Editing a nanobody against a MarR family regulator

Target, a DNA-binding MarR family transcriptional regulator: MTPLLERLGALVHQSVRDDAARHGLLPIHVLVLGYLARANRYSDLPIAIAEYFGITRGTVSQSLAVLEGKGLLVKEPDERHGRRIHLRMTRAGRAVLNDSWTQRIEQELTSLAPGAAALEESLHGVLVTLQRLNGRRPFGVCSQCAHFLREPRGARCGLTGEALATEQTLKICREWTAAAGEAA

Starting nanobody: QVQLQESGGGLVQPGGSLRLSCAASGRIFKKSPMSWFRQAPGKEREFVAVAYGNGRGTFYADSVQGRFTVSRDDAKNTVYLQMNSLKPEDTAVYYCAIISPYYSGAGYFYWGQGTQVTVSA

A model of the two together, with the target as the first chain:
Amino acid sequence: MTPLLERLGALVHQSVRDDAARHGLLPIHVLVLGYLARANRYSDLPIAIAEYFGITRGTVSQSLAVLEGKGLLVKEPDERHGRRIHLRMTRAGRAVLNDSWTQRIEQELTSLAPGAAALEESLHGVLVTLQRLNGRRPFGVCSQCAHFLREPRGARCGLTGEALATEQTLKICREWTAAAGEAA
Amino acid sequence: QVQLQESGGGLVQPGGSLRLSCAASGRIFKKSPMSWFRQAPGKEREFVAVAYGNGRGTFYADSVQGRFTVSRDDAKNTVYLQMNSLKPEDTAVYYCAIISPYYSGAGYFYWGQGTQVTVSA
Repeated sequence: MTPLLERLGALVHQSVRDDAARHGLLPIHVLVLGYLARANRYSDLPIAIAEYFGITRGTVSQSLAVLEGKGLLVKEPDERHGRRIHLRMTRAGRAVLNDSWTQRIEQELTSLAPGAAALEESLHGVLVTLQRLNGRRPFGVCSQCAHFLREPRGARCGLTGEALATEQTLKICREWTAAAGEAA
Repeated sequence: QVQLQESGGGLVQPGGSLRLSCAASGRIFKKSPMSWFRQAPGKEREFVAVAYGNGRGTFYADSVQGRFTVSRDDAKNTVYLQMNSLKPEDTAVYYCAIISPYYSGAGYFYWGQGTQVTVSA
């Protein structure tokens, strides 16, 4: 099984490299943009990127400088936490992700024979195992988090006490916590 | 494999009603959110409503709150969107989406083909 995972990983990275080259970018730049498309407001921070990809804060800072300099994202200070910087993709940044090799490969994977959902479940199990063995933080979908609280007029995070915008509930969070009997 | 088919779109006068259905033809995750999105000509696709799984409720975009109702029938693998008090600005192609409960999160991983709703004055 391990040799299959190694070969699959290499081919996926090749697709990302090809996408990056088309935009004058490195693979990490495209991966960071893809991450930001999925990250909630608690996870659109430089530290969350470092945790997600297992790279240094310095590498993240260099990558963000390139992306900002090319107009693909902007840095926005947090109103409540002055040292915290949020990252927001521009329209140009989102355009890098459109019609990518990664997006096209995803379309092919979803057209696989019966069992695509079972395959995704098995791959998720592999991911969780690797995260545990490597001491990595488990990211997960906000609406699946143990701290997700539904209210009559919306949703609230039980960890932060803050109201959650609808789109934020469908994104991944670095503070994600498994509910009993559920996984990320 | 999950395959999604929307139905129930059509032409309606302002103030009218339509009910959209989205049937899944494969296995879906009980905890997966089932959502509706729409895309008007020349605009980006936008969120409309979500029925969260595992008893976690529903949620709506501000523009449709109080007029639209989303519901799901897990036994039939179907999500519905009841649209009342329709306005010309509700004119769009409506897509259903089932979200992986797992890691990929950016993804309304399984998308339908869409159904046209036209509200003409």

The binder initially lies across target helices bearing Glu120, His124, Thr166 and Leu170, and neighbouring loops and strands bearing Gln144 and Phe148. Both chains are numbered sequentially, without antibody conventions. All structures and outcomes are computed from modelled interfaces, not measured. Each trial edits the baseline, the best design so far. Edited residues are the binder's, and the partners they contact are the target's.

1. In P33D+G57S+Y102K+S104D, Tyr102 originally packs against Glu120, Glu121 and His124, Pro33 grazes Ser143, Gln144 and Leu170, Gly57 grazes Arg150, and Ser104 has no steady partner. Under these edits, predicted affinity goes down. The variant cannot be placed confidently, and no single edit can be blamed.

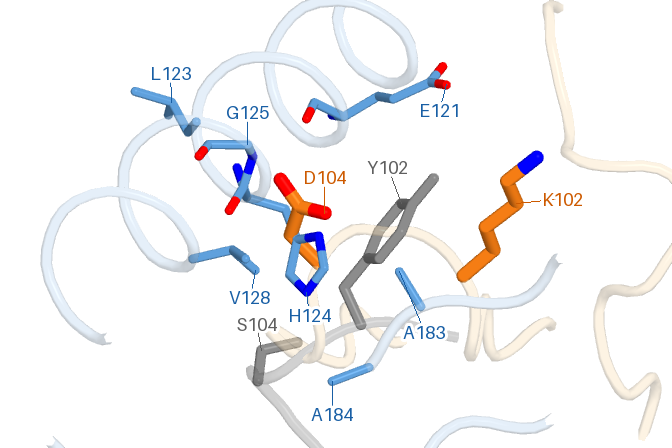
S104D and Y102K overlaid on the baseline pose, with old side chains gray, new ones orange, and target residues, including Glu121 and His124, blue. The close-ups each come from a single predicted structure, whose polar contacts are dashed; the description keeps to bonds found in a majority of the models.

2. The CDR3 residue Ser100 hydrogen-bonds to Glu120. Consider S100G, which tends to worsen predicted binding. No reliable pose emerges. Glycine lacks the hydroxyl and may also loosen the loop.

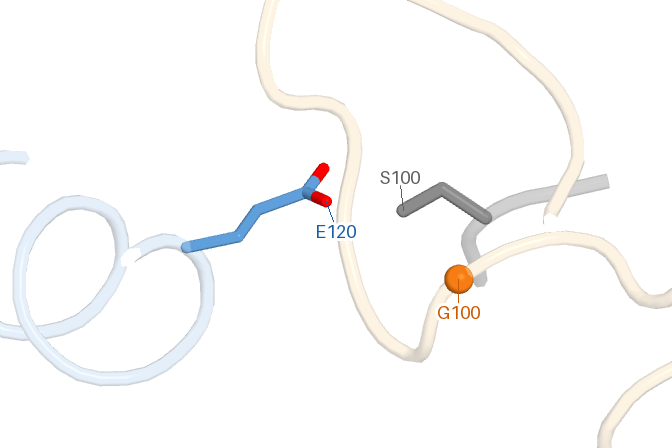
S100G beside the target's Glu120.

3. I99L+P101L+Y102Q+Y103L alters CDR3, where Ile99 rests on Leu170, Pro101 brushes Gln144 and Ala184, Tyr102 covers Glu120, Glu121 and His124, and Tyr103 brushes His124. For this variant, predicted affinity falls relative to the baseline. Its placement is uncertain; losing a proline and two aromatic rings together may disturb the loop's shape.

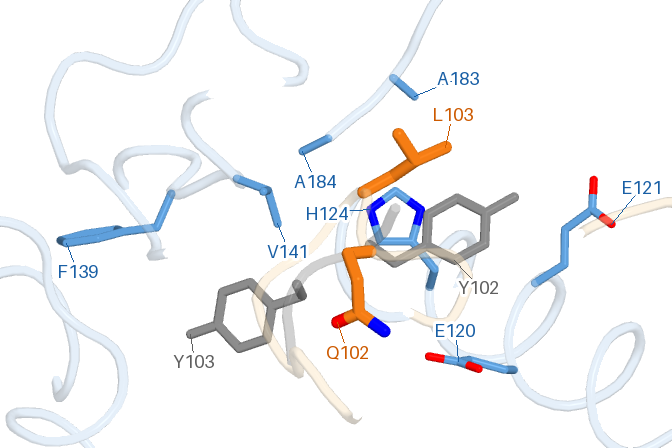
Y103L and Y102Q overlaid on the baseline pose, near the target's Glu120, Glu121 and His124.

4. G57R replaces a CDR2 glycine that lightly touches Arg150. Under this edit, computed affinity goes down, and the binder has no dependable pose. The position may have little room for a side chain, and a positive charge could repel Arg150.

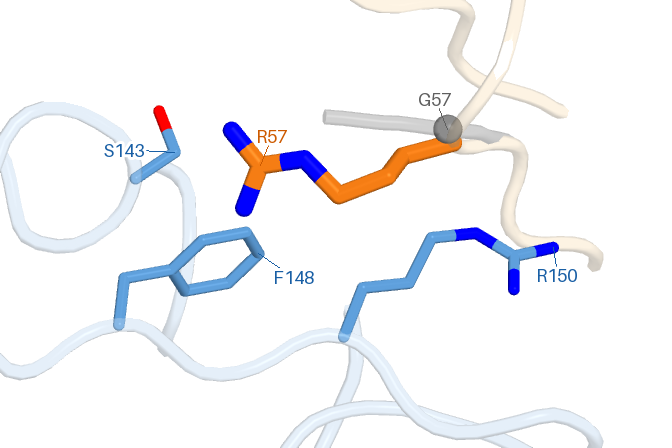
G57R overlaid on the baseline pose, near the target's Ser143, Phe148 and Arg150.

5. Consider F29L+P33F+S104V+F109Y, where only Pro33 has regular contact, lightly meeting Ser143, Gln144 and Leu170. The combination tends to worsen predicted binding. With no trustworthy pose, the contacts leave the decline unexplained.

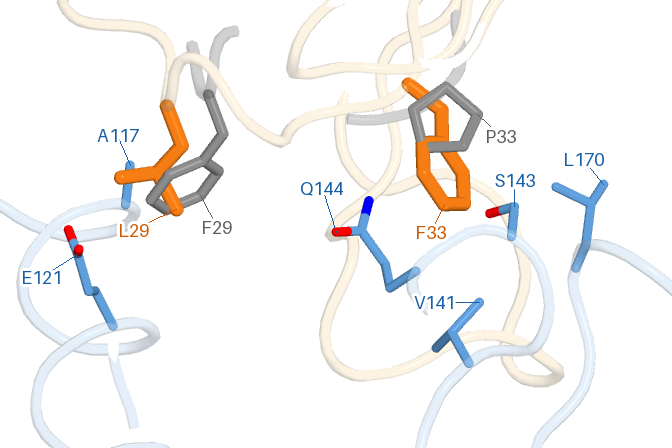
P33F and F29L with the target's Glu121, Gln144 and Leu170.

6. P33S+Y52S+F59M+P101N replaces two lightly contacting prolines and two CDR2 aromatics. The binder's Tyr52 packs against Ser143, Phe148 and Thr169, hydrogen-bonding to the last, while Phe59 lies on Gly154 and Thr166. For this variant, expected affinity falls. Its pose is unresolved, and the missing tyrosine is one plausible cause among several.

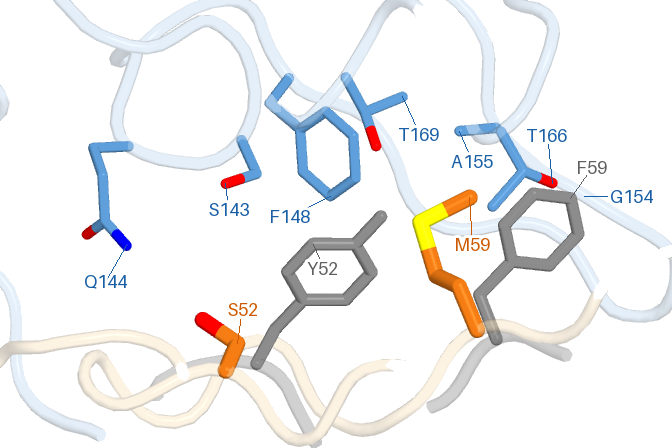
F59M and Y52S with the target's Phe148, Thr166 and Thr169.

7. Y102F removes the hydroxyl from the ring lying on Glu120, Glu121 and His124. Under this edit, predicted affinity holds roughly steady, and the baseline is kept. The hydroxyl may be dispensable, although the uncertain pose weakens that inference.

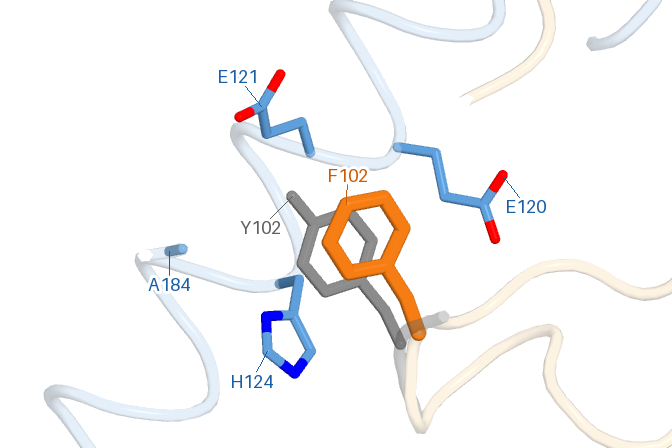
Y102F against the target's Glu120, Glu121 and His124.

8. Consider F59D, which puts an acid where a CDR2 ring packs against Gly154 and Thr166. It greatly improves predicted binding and becomes the baseline. Asp59 retains both contacts, forms a salt bridge with Arg150 and hydrogen-bonds to the Gly154 backbone. Elsewhere, the binder's Glu44 pairs with Arg94, and its Arg56 backbone bonds to Arg150. A carboxylate probably suits this spot because it complements both the arginine's charge and a nearby backbone donor.

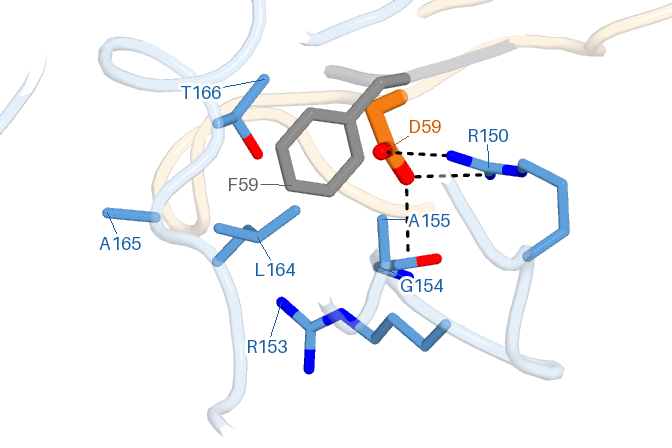
F59D among the target's Arg150, Gly154 and Thr166.

9. In S32H+Y52D+Y103I+G105T, the binder's Tyr52 originally bonds to Thr169 and also packs on Ser143, Phe148 and Leu170. Ser32 skims Gln144, Tyr103 skims His124 and Leu127, and Gly105 skims the target's own Tyr52. For this variant, predicted affinity falls sharply, with no credible pose. As in trial 6, replacing the binder's Tyr52 is a suspect, but its effect is not isolated.

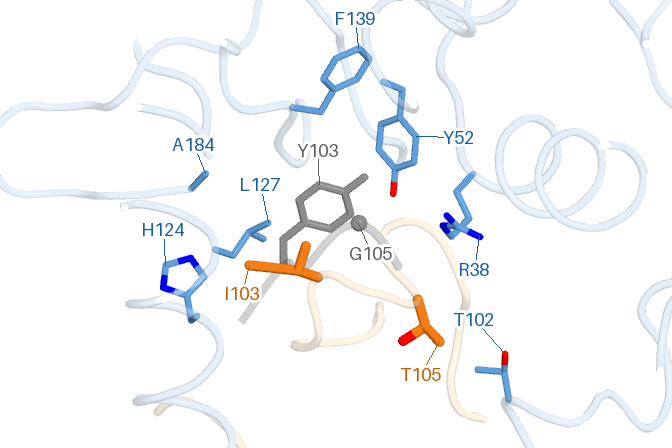
Y103I and G105T overlaid on the baseline pose, near the target's Arg38, Tyr52 and His124.

10. S32D changes a CDR1 serine in marginal contact with Gln144. Under this edit, modelled affinity goes down. Asp32 gains a hydrogen bond to Gln144, but the binder's Arg56 stops packing there and its Ser100 loses the bond to Glu120. The new bond apparently fails to repay these losses.

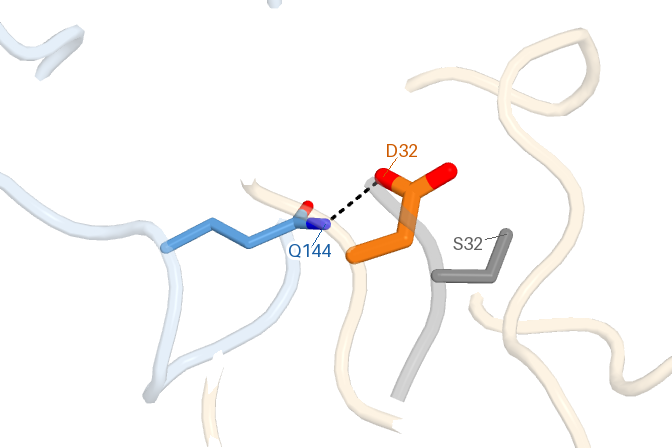
S32D beside the target's Gln144.

11. In CDR2, Thr58 bonds to Arg150 through its backbone. Consider T58V, which tends to leave predicted binding alone and is not retained. Valine keeps the bond, which needs no particular side chain. A distant salt bridge appears between the binder's Arg27 and Glu121, without evident benefit.

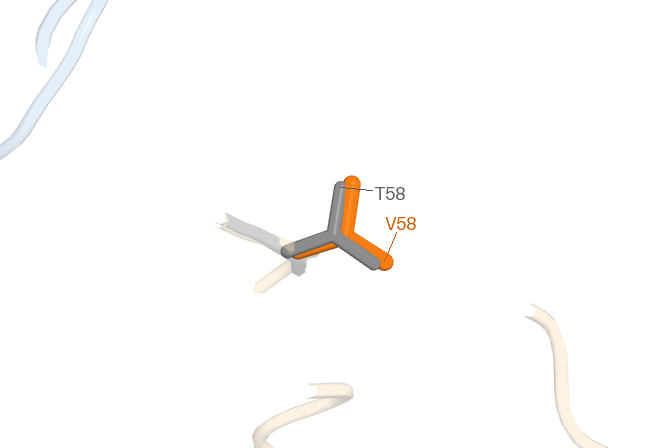
T58V, with no target residue close enough to be drawn.

12. A106I enlarges a CDR3 residue whose backbone bonds to Arg38. For this variant, predicted affinity rises substantially, and it becomes the baseline. Ile106 keeps that bond, while Glu120 exchanges its hydrogen bond with the binder's Ser100 for bonds with Tyr103 and the Gln1 backbone. The branched side chain may reseat the loop, though its own contacts do not explain the gain.

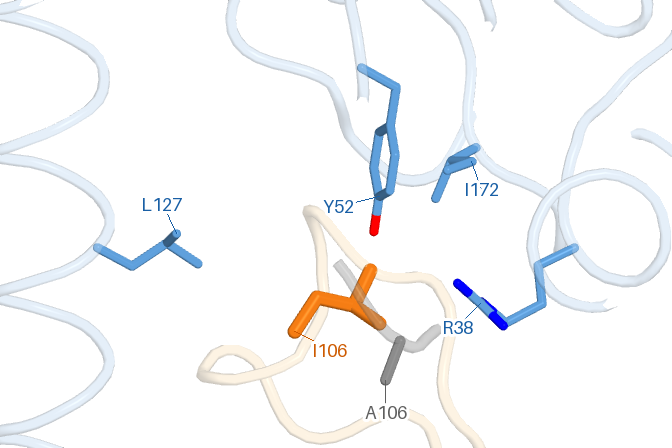
A106I among the target's Arg38, Tyr52, Leu127 and Ile172.

13. In S35I+R56K+Y102F+S104I, Ser35 originally grazes Leu170, and Ser104 shares a backbone hydrogen bond with Val141. Arg56 packs on Phe148, bonds to the Ser143 backbone and reaches Arg150 through its own backbone. Tyr102 covers Glu120, Glu121 and His124, with a backbone bond to the histidine. Under these edits, predicted affinity goes up, and all four are carried forward. Ile35 packs against Leu170, which the binder's Pro33 and Phe109 no longer do. Ile104 keeps its backbone bond and adds packing on Gly140, Gln144 and Trp176. Lys56 preserves the arginine's contacts, while Phe102 keeps the packing but loses the bond. Nonpolar burial by the isoleucines is a plausible explanation, although neither is tested alone.

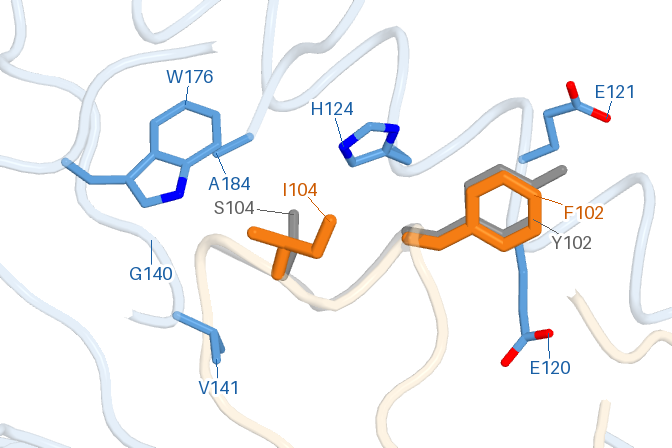
S104I and Y102F with the target's Glu120, His124, Gly140 and Trp176.

14. Consider T58Y, at the threonine whose backbone bonds to Arg150. It tends to leave expected binding unchanged, so the baseline stands. The bond persists, while the binder's Gln1 loses a hydrogen bond to Thr110. The similar results with valine and tyrosine suggest that this side chain contributes little.

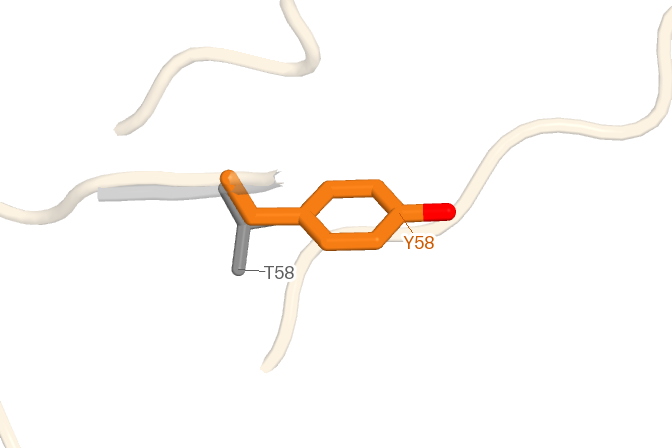
T58Y, with no target residue near enough to appear.

15. In P33F+I35V+G105V+F109V, Pro33 originally packs on Gln144 and Ile35 on Leu170. Phe109 brushes Leu170, and Gly105 brushes the target's Tyr52, Phe139, Gly140, Ile172 and Ala184. For this variant, predicted affinity falls steeply, and it is discarded. No convincing pose remains. Crowding at positions 33 and 105, or thinner packing on Leu170, could be responsible.

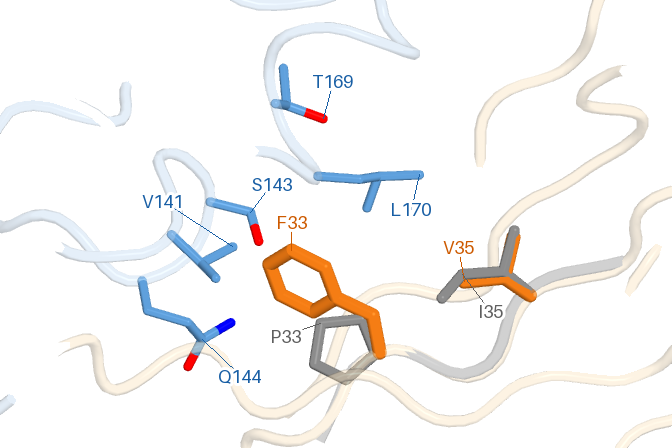
P33F and I35V overlaid on the baseline pose, near the target's Gln144 and Leu170.

The best design comes from trial 13 and carries S35I+R56K+F59D+Y102F+S104I+A106I. Its interface is confidently modelled, and its predicted binding is far better than the starting nanobody's.

Final sequence: QVQLQESGGGLVQPGGSLRLSCAASGRIFKKSPMIWFRQAPGKEREFVAVAYGNGKGTDYADSVQGRFTVSRDDAKNTVYLQMNSLKPEDTAVYYCAIISPFYIGIGYFYWGQGTQVTVSA

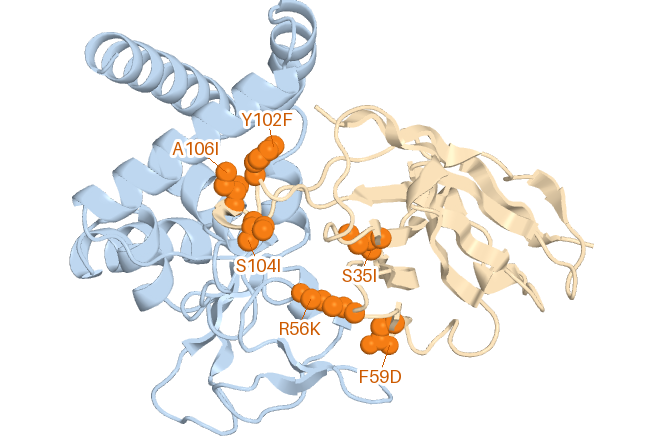
The final complex, with the target pale blue, the binder pale orange, and side chains that differ from the start as orange spheres.

Against this target, the predictions most clearly favor aspartate at binder position 59, paired with Arg150, and isoleucine at 106, which packs on Leu127 in the final model. As part of a group, they also favor isoleucines at 35 and 104, against Leu170 and Trp176. The modelled interface further rests on the binder's Tyr52 against Phe148 and Thr169, a long basic side chain at 56, an aromatic ring at 102 over Glu120, Glu121 and His124, and hydrogen-bond donors such as Tyr103 for Glu120. The binder's Glu44 complements Arg91 and Arg94, and its Arg27 and Lys31 complement Glu121 and Glu182. Position 58 appears to need only its backbone.

The predictions disfavor aspartate at 32, arginine at 57 and, in the starting context, glycine at 100. They also lean toward keeping the binder's Pro33, Tyr52, Pro101 and Gly105, although these are only ever replaced alongside other residues.